Student: The target is the nitrogen regulatory protein P-II from Thiomicrorhabdus: MPVVTHDEKVIQIITSSSLESRLIDTFEKIGITGYTAFNVRGNGDSGIQDSHIDADTNILLMIVTNPESYVRLMEALNKYKRRGQHLMVFSMNTEVLS

The starting binder is an antibody Fv, each chain numbered sequentially: VH: DVQLKQSGSSLVQPSQSLSVTCTVSGFSLASNQVHWVRQSPGKGLEWLGVIYKSGSTDYNAAFISRLSITKDNSKSQVFFKMNSLQARDTAIYYCARFTIGPSYSAWDVYWGQGTSVTVSS VL: DIQVTQTPSSLSASLGGKVTITCKTSQDVKGVIAWYQHKPGKGPRLLIHYASKLQPGIPSRFSGSGSGRDYSFSISNLEPEDIATYYCLQYFLGNTFGGGTKLEIK

The predicted pose of the binder on its target:
């Protein structure tokens, strides 16, 4: 049987663990049911305002999703940034095995 | 083998309450949300509300004063209650599950069979 | 609080013909529009998501397009099974159905 893949996006959000529960609630309201969380360490906020990432814990949230959920999520995350929350958000193109 | 089975059709007197039970199988209410939608002759399809995995809810503003959605995760049941029914509430009421499908390029959409509700005069 | 205006409210067309239904939203919904088919006695059937993406198993004679606030849905080569009411749904912020379009085939 041939290998079948789909082009999707991986969204990665690096932020304080204190924001995790609110972000997960946001994912649910958009209909995103799957995510992976990692405890991470990082250094530096070059080009970001002088607010600091909480040194106690940082978290990376990884989501693979379809294009419309990506659009809805990016809109919601933009609201977080407008309210002064510190988030690093980026996406990458990927192929998902069916 | 995802299924949503609804309690049967009902006749309701004006000003009385509607109760519909949605029994689910093939997925867990502890990790999934359930939506409610109705179809009426006057307004077609209307989204009514959702109950999230946590048990919290969001309701359509037009219904928030008379709508209550609750659940029992251990029984795999969602309970829809709407108060103060009038003739305009005559409709088919559906529970539904909407999730991103395994291919991520499609939606998995499952509907209950519908509950026909007639509000007599 | 996104409003959706769906036109027309009803259509009559011939077998083998083509129909087009439009939805206009009160604000830009970034293409986050779905199209549903609803027949009596059945739950609504999702045909198209994200403005133009066909669900698996949906014939290619169904199509959708649009952007911003203006979206279109078309059925070509109309068949008797296409008799139904069709609805758009914006699901960008909240969930709002259009008023529906009842399709009859003469």
């Amino acid at each position: 049987m041939p290998v079948v893949t789909h082009d999707e996006k991986v969204i990665q959000i690096i932020t304080s663990s204190s924001l995790e529960s609110r972000l997960i609630d946001t994912f649910e309201k958009i209909g995103i049911t799957g995510y992976t969380a990692f405890n991470v360490r990082g250094n530096g906020d070059s080009g970001i305002q002088d607010s600091h990432i909480d040194a106690d814990t940082n978290i990376l949230l990884m989501i693979v999703t379809n294009p419309e959920s990506y659009v809805r999520l990016m809109e919601a995350l933009n609201k977080y940034k407008r309210r002064g929350q510190h988030l690093m958000v980026f996406s990458m193109n990927t192929e998902v095995l069916s | 083998d995802v299924q949503l089975k609804q309690s049967g059709s009902s006749l309701v007197q004006p000003s009385q309450s509607l109760s519909v039970t949605c029994t689910v199988s093939g997925f867990s209410l502890a990790s999934n949300q359930v939506h409610w939608v109705r179809q009426s002759p006057g307004k077609g399809l209307e989204w009514l509300g959702v109950i999230y995995k946590s048990g919290s809810t969001d309701y359509n503003a037009a219904f928030i004063s008379r709508l209550s959605i609750t659940k029992d995760n251990s029984k795999s049941q969602v309970f829809f209650k709407m108060n103060s029914l009038q003739a305009r509430d005559t409709a088919i009421y559906y529970c539904a599950r909407f999730t991103i499908g395994p291919s991520y390029s499609a939606w998995d959409v499952y509907w209950g069979q519908g509950t026909s509700v007639t509000v007599s005069s | 609080d996104i409003q959706v205006t769906q036109t027309p409210s009803s259509l009559s067309a011939s077998l083998g013909g083509k129909v087009t239904i439009t939805c206009k939203t009160s604000q830009d919904v970034k293409g986050v529009i779905a199209w549903y088919q609803h027949k009596p006695g059945k739950g609504p059937r999702l045909l198209i998501h994200y403005a133009s993406k066909l669900q698996p198993g949906i014939p290619s004679r169904f199509s959708g397009s649009g952007s911003g606030r203006d979206y279109s849905f078309s059925i070509s080569n109309l068949e008797p099974e296409d008799i139904a009411t069709y609805y758009c749904l914006q699901y960008f912020l909240g969930n709002t159905f259009g008023g529906g379009t009842k399709l009859e085939i003469k």

Where does it sit?

Tutor: The site comprises the target's helical residues Asp25, Glu28, Lys29, Pro67, Glu68, Ser69, Val71, Arg72 and Glu75, with Gly31 and Asn66 in loops. The heavy chain covers Glu28 and Lys29, while the light chain lies along Pro67 to Glu75. Every structure and outcome here is a computed prediction, untested by experiment. Each round mutates the best design so far, the template, and is compared with it. Binder residues are labelled heavy or light; the others are the target's.

Student: What comes of heavy Gln33→Asn in CDR-H1 with light Val32→His in CDR-L1?

Tutor: Predicted binding is far weaker. Heavy Gln33 hydrogen-bonds to the Glu28 backbone, and light Val32 rests against Glu68, Val71 and Arg72. Asparagine may fall short, or histidine may crowd its neighbors, but the variant has no reliable placement to inspect.

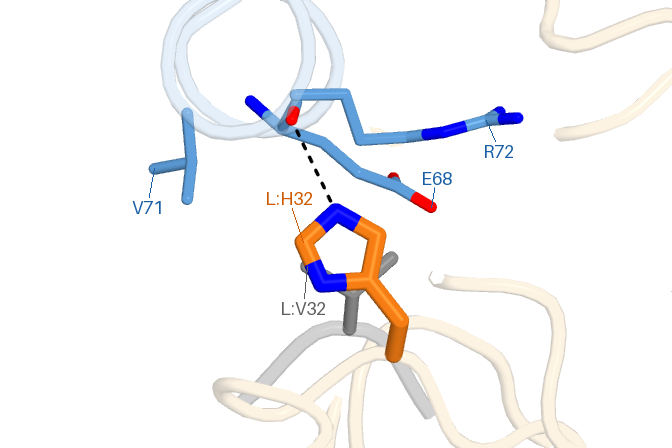
Light Val32→His near Glu68, Val71 and Arg72, with the old side chain gray, the new one orange and target residues blue. These views use one predicted model apiece and draw its polar contacts as dashes; the text follows the consensus of the predictions, so the two can differ.

Student: And light Tyr91→Trp with light Phe92→Leu, in CDR-L3?

Tutor: Predicted binding is about the same, so the template stays. Tryptophan, another aromatic hydrogen-bond donor, preserves tyrosine's bonds and packing with Glu68 and Arg72. Leucine keeps Val71 and Glu75 and adds Arg72. Salt bridges also appear, from heavy Asp58 to Lys29 and light Lys30 to Glu75, without a net gain.

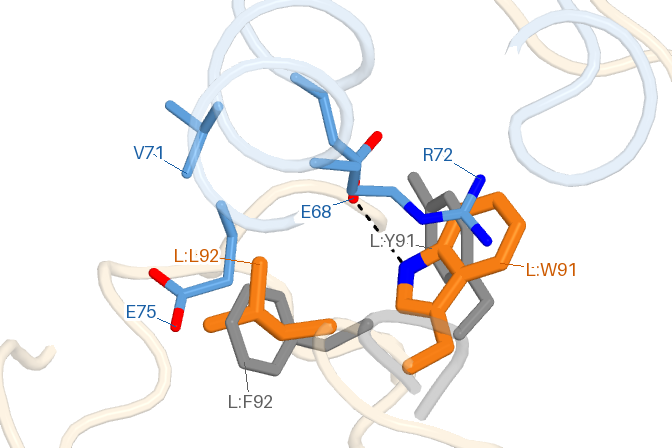
Light Tyr91→Trp and Phe92→Leu beside Glu68, Val71, Arg72 and Glu75.

Student: How about light Tyr50→Asn in CDR-L2 with light Phe92→Tyr?

Tutor: That variant is much less likely to bind, by the model, and its position is uncertain. Light Tyr50 lies across Pro67, Glu68 and Val71, a surface that small, polar asparagine probably covers poorly. The hydroxyl added near Val71 and Glu75 could also contribute.

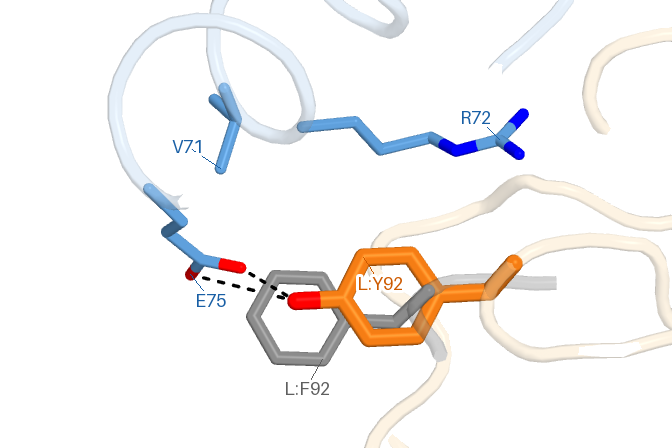
Light Phe92→Tyr with Val71, Arg72 and Glu75.

Student: What about heavy Ser54→Leu in CDR-H2 with light Val32→Asp?

Tutor: The calculation strongly disfavors them and yields no dependable pose. Heavy Ser54 only grazes Glu28, and leucine would put a greasy group by that carboxylate. Aspartate would replace valine's nonpolar packing with a negative charge near Glu68. Either could be costly.

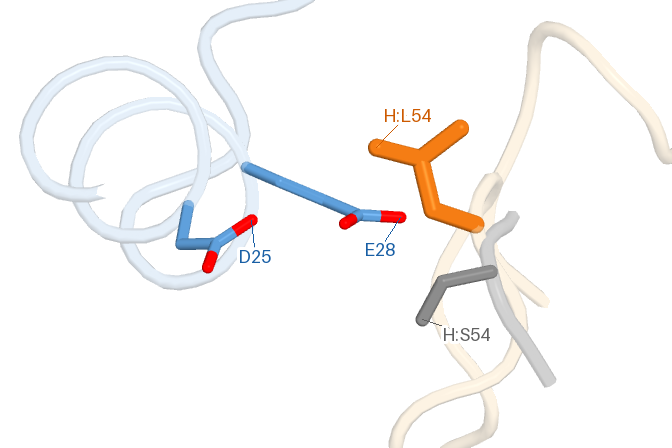
Heavy Ser54→Leu, overlaid on the template's pose, near Asp25 and Glu28.

Student: Suppose we take heavy Lys53→Tyr in CDR-H2, with heavy Ser103→Tyr and Tyr104→Met in CDR-H3?

Tutor: The calculation shows no real preference, and the template stands. Heavy 53 still packs against Glu28 and bonds to it through its backbone, which needs no particular side chain. Heavy Tyr103 adds Ser98 to its His6 contact, and heavy Ser54 gains bonds to Glu28, while methionine gives up tyrosine's packing against Glu8 and Val96. These shifts may cancel.

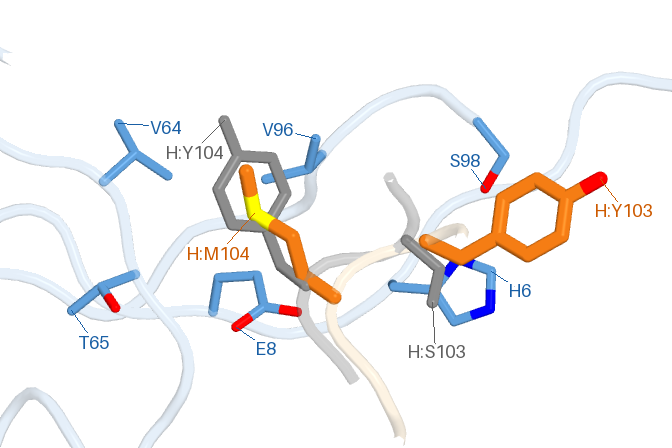
Heavy Tyr104→Met and Ser103→Tyr among His6, Glu8, Val64, Thr65, Val96 and Ser98.

Student: And heavy Tyr104→Phe with its neighbor heavy Ser105→Gly?

Tutor: Binding is predicted to be essentially unchanged, so neither is kept. The ring now meets His6 and Glu8 instead of Glu8 and Val96, and glycine loses serine's faint touch on His6 and Glu8. Neither hydroxyl seems important.

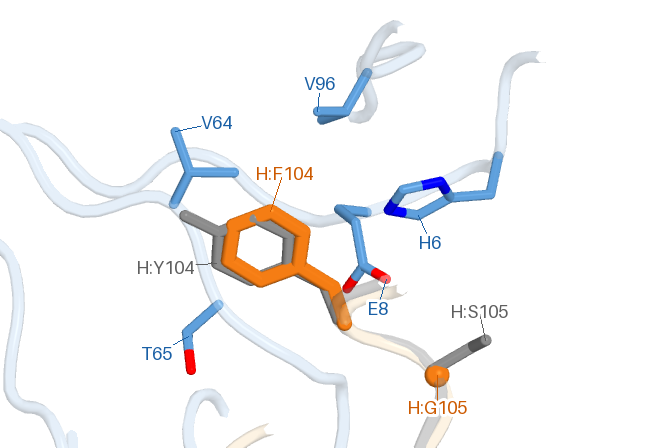
Heavy Tyr104→Phe and Ser105→Gly near His6, Glu8, Val64, Thr65 and Val96.

Student: What happens with light Val32→Leu and, in CDR-L3, light Asn95→Asp?

Tutor: They are predicted to diminish binding. Leucine retains Val71 and Arg72 but loses Glu68, and its different branching may fit less well. Light 95 has no lasting contact before or after, though the added charge could matter near this acidic site.

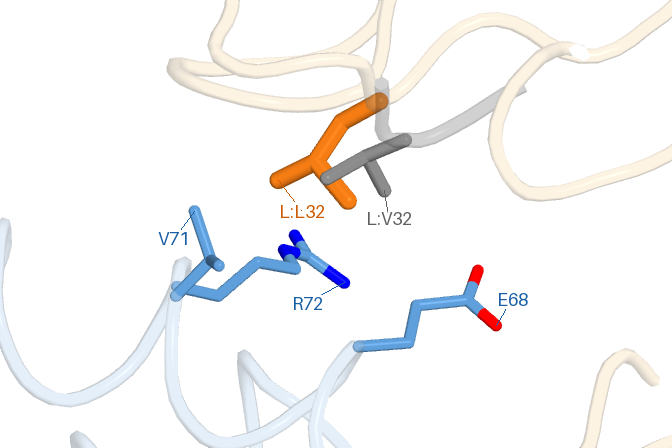
Light Val32→Leu beside Glu68, Val71 and Arg72.

Student: What of heavy Tyr52→Phe in CDR-H2 with light His49→Tyr in the framework?

Tutor: This pair is predicted to destabilize the complex. Phenylalanine packs against Glu28 and Lys29 as tyrosine does. The visible loss is at Glu68: light His49 hydrogen-bonds to it, the larger tyrosine hardly reaches it, and light Val32 loses touch too. That points toward light 49, without isolating it.

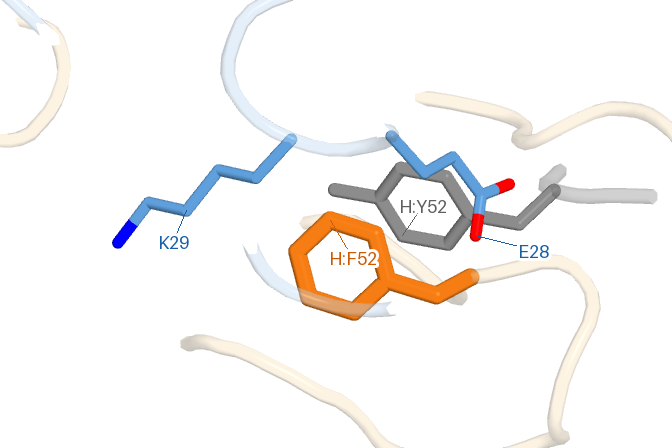
Heavy Tyr52→Phe against Glu28 and Lys29.

Student: And heavy Asp58→Lys in CDR-H2 with light Tyr50→Trp?

Tutor: By the model, binding becomes far less likely, with no trustworthy arrangement of the complex. Heavy Asp58 sits just within reach of Lys29, which would probably repel a lysine. Tryptophan may also be too bulky for tyrosine's place over Pro67, Glu68 and Val71.

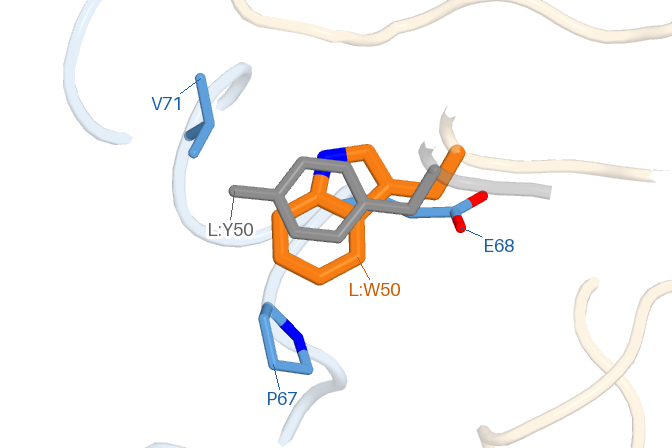
Light Tyr50→Trp with Pro67, Glu68 and Val71.

Student: How do heavy Ile100→Gln in CDR-H3, light Phe92→Leu and light Asn95→Tyr fare?

Tutor: They are predicted to boost binding, and all three enter the template. Isoleucine merely brushes a polar patch, whereas glutamine's amide hydrogen-bonds to Asn66, Glu68 and Ser69. Light Tyr95 bonds to Arg72, which the shorter asparagine does not reach. Leucine again adds packing against Arg72, and heavy Asp58 forms its salt bridge with Lys29. Those last features also accompany the earlier neutral result with light Trp91, so the new hydrogen bonds are the likelier explanation.

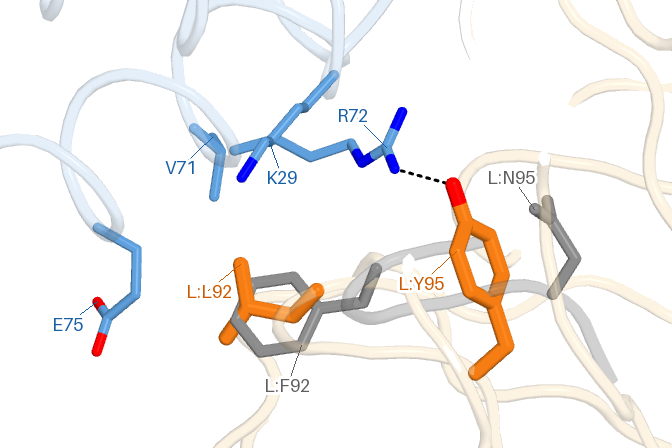
Light Phe92→Leu and Asn95→Tyr with Lys29, Val71, Arg72 and Glu75.

Student: What about heavy Tyr52→Phe and Asp58→Ala, with light Lys30→Arg in CDR-L1 and light Tyr95→Leu?

Tutor: A large drop in binding is predicted. Heavy Phe52 and light Arg30 preserve the packing against Glu28, Lys29 and Val71. But alanine cannot pair with Lys29, and leucine cannot hydrogen-bond to Arg72. Losing both polar links plausibly explains the fall.

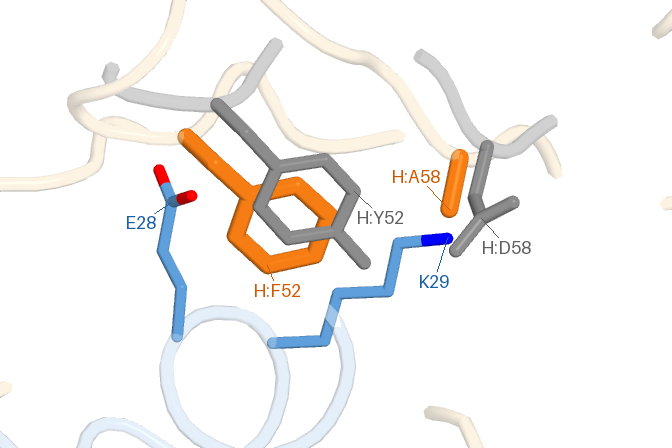
Heavy Tyr52→Phe and Asp58→Ala near Glu28 and Lys29.

Student: And light Tyr91→Glu with light Leu92→Phe?

Tutor: These are predicted to destabilize the complex severely. The backbone bond from light 91 to Arg72 survives, but a ring that packs against Glu68 and bonds to it becomes a like charge beside it. Phenylalanine loses leucine's Arg72 contact, yet it is the starting residue, so repulsion is the stronger suspect.

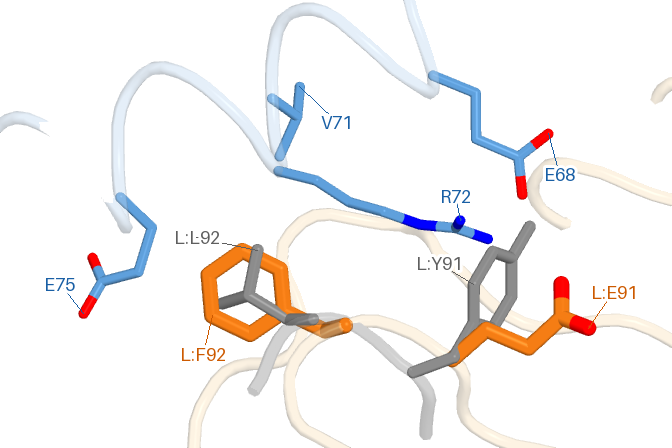
Light Leu92→Phe and Tyr91→Glu with Glu68, Val71, Arg72 and Glu75.

Student: What follows from heavy Ser54→Asn, Asp58→Leu and Tyr104→Asn, plus light Tyr91→Asp?

Tutor: The calculation heavily disfavors the set and cannot settle on a pose. Leucine cannot make the Lys29 salt bridge, and aspartate would again bring an acid toward Glu68. The asparagines replace a slight Glu28 contact and packing against Asn66, with effects that cannot be separated.

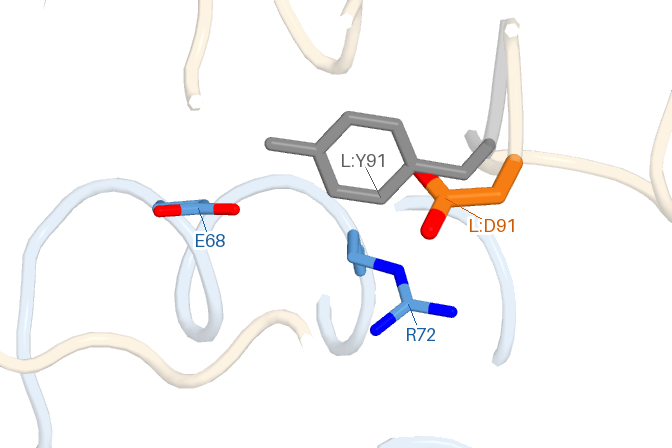
Light Tyr91→Asp, overlaid on the template's pose, with Glu68 and Arg72.

Student: How about heavy Lys53→Pro with heavy Tyr104→Gly?

Tutor: Predicted binding is stronger, and both join the template. Proline still packs against Glu28 but lacks the backbone NH to bond with it; meanwhile, heavy Ser54 gains a hydrogen bond to Glu28. Glycine gives up tyrosine's packing against Asn66 and only skims Asn66 and Glu68. Proline may stiffen CDR-H2, or glycine relax CDR-H3, but the contacts alone do not explain the gain.

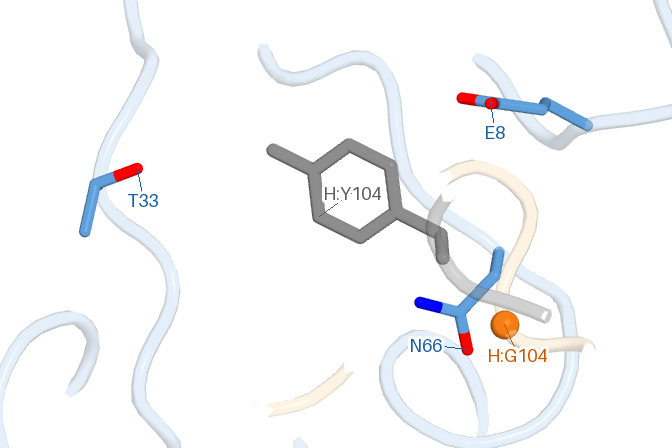
Heavy Tyr104→Gly near Glu8, Thr33 and Asn66.

Student: And heavy Tyr52→Phe and Asp58→Ser, with light Tyr91→Arg and Leu92→Ile?

Tutor: The model makes this variant less likely to bind. Arginine does form a salt bridge with Glu68, but tyrosine's packing disappears, as does heavy Gln100's bond to Glu68. Serine loses Lys29, isoleucine retains only Glu75, and phenylalanine packs as before. The new charge pair apparently cannot repay those losses.

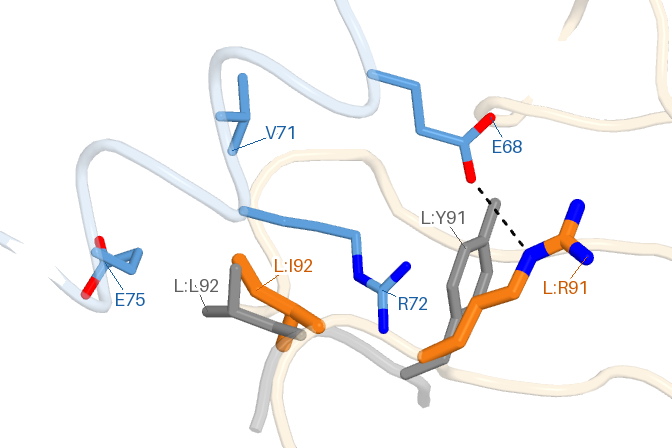
Light Tyr91→Arg and Leu92→Ile beside Glu68, Val71, Arg72 and Glu75.

Student: What of heavy Gln33→Arg, Pro53→Lys, Gln100→Ile and Gly104→Pro?

Tutor: Together they weaken predicted binding. Arginine keeps the bond to the Glu28 backbone and adds Lys29, and lysine still packs against Glu28. However, isoleucine forfeits glutamine's bonds to Asn66, Glu68 and Ser69, and heavy Pro104 makes no persistent contact. Heavy Ser54 and Trp107 also lose their bonds to Glu28 and Glu68, respectively. The thinner polar network probably outweighs arginine's additions.

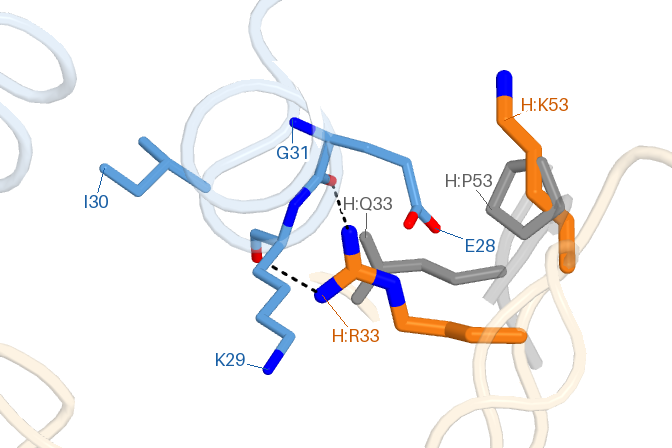
Heavy Gln33→Arg and Pro53→Lys near Glu28, Lys29, Ile30 and Gly31.

Student: How do heavy Ser103→Ile and light Val32→Ile compare?

Tutor: Predicted binding holds about level, leaving the template as it is. Heavy 103 still touches His6, and light 32 still packs against Val71 and Arg72. Isoleucine shares valine's branching next to the backbone, which may be why it is tolerated.

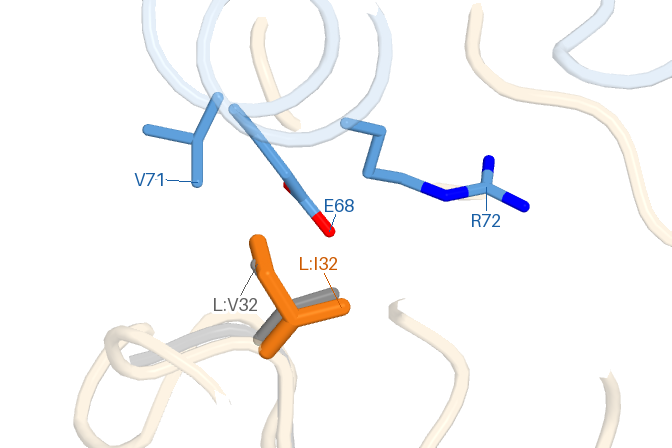
Light Val32→Ile with Glu68, Val71 and Arg72.

Student: And heavy Ser56→Lys in CDR-H2, heavy Pro102→Lys in CDR-H3, light Val32→Ile, and light Leu93→Tyr in CDR-L3?

Tutor: The calculation favors this combination, which becomes the template. Where serine barely meets Glu28, heavy Lys56 extends to a salt bridge with Asp25. Light Tyr93 replaces leucine's packing against Glu75 with a hydrogen bond, a natural match for a carboxylate. Light Ile32 keeps valine's contacts, heavy 102 has no steady partner either way, and light Leu92 loses Val71. The new polar links probably matter most, though neither is tested alone.

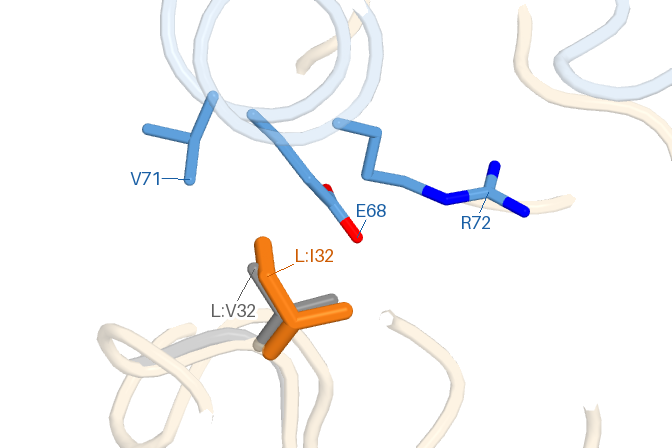
Light Val32→Ile shown against Glu68, Val71 and Arg72.

Student: Which design is best overall?

Tutor: That one, with far stronger predicted binding than the start and a confidently modelled interface. It carries heavy Pro53, Lys56, Gln100, Lys102 and Gly104, and light Ile32, Leu92, Tyr93 and Tyr95: VH: DVQLKQSGSSLVQPSQSLSVTCTVSGFSLASNQVHWVRQSPGKGLEWLGVIYPSGKTDYNAAFISRLSITKDNSKSQVFFKMNSLQARDTAIYYCARFTQGKSGSAWDVYWGQGTSVTVSS VL: DIQVTQTPSSLSASLGGKVTITCKTSQDVKGIIAWYQHKPGKGPRLLIHYASKLQPGIPSRFSGSGSGRDYSFSISNLEPEDIATYYCLQYLYGYTFGGGTKLEIK

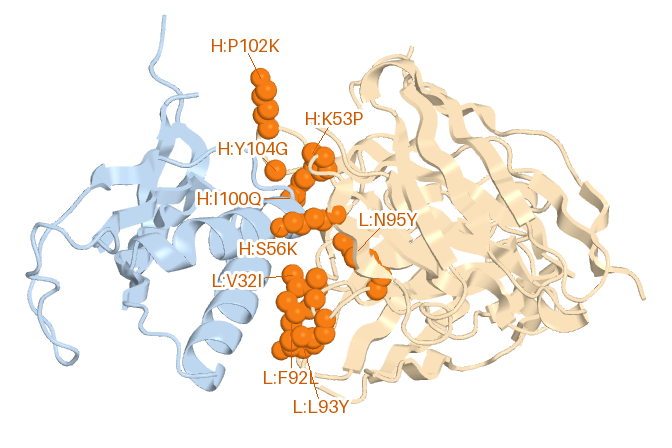
The whole final complex, with the target pale blue, the binder pale orange and side chains that differ from the start as orange spheres.

Student: So what does this target want from a binder?

Tutor: The predictions favor hydrogen-bond donors around Glu68: heavy Gln100 and Trp107, light His49, and an aromatic donor, tyrosine or tryptophan, at light 91. Along the same helix, they favor light Tyr50 over Pro67 and Val71, valine or isoleucine at light 32, leucine at light 92, and tyrosines at light 93 and 95 reaching Glu75 and Arg72.

On the other helix, they favor complementary charges, heavy Lys56 for Asp25 and heavy Asp58 for Lys29, with heavy Gln33 and Ser54 bonding to Glu28 and heavy Tyr52 and Pro53 packing against it. Heavy 103 and 104 tolerate varied side chains.

Since mutations always come in groups, the cautions are inferences: avoid acids near Glu68, replacing light Tyr50, and stripping Lys29, Arg72 or the Asn66 patch of polar partners. Heavy Phe52 keeps its contacts but appears only in disfavored variants, so tyrosine is the safer choice there.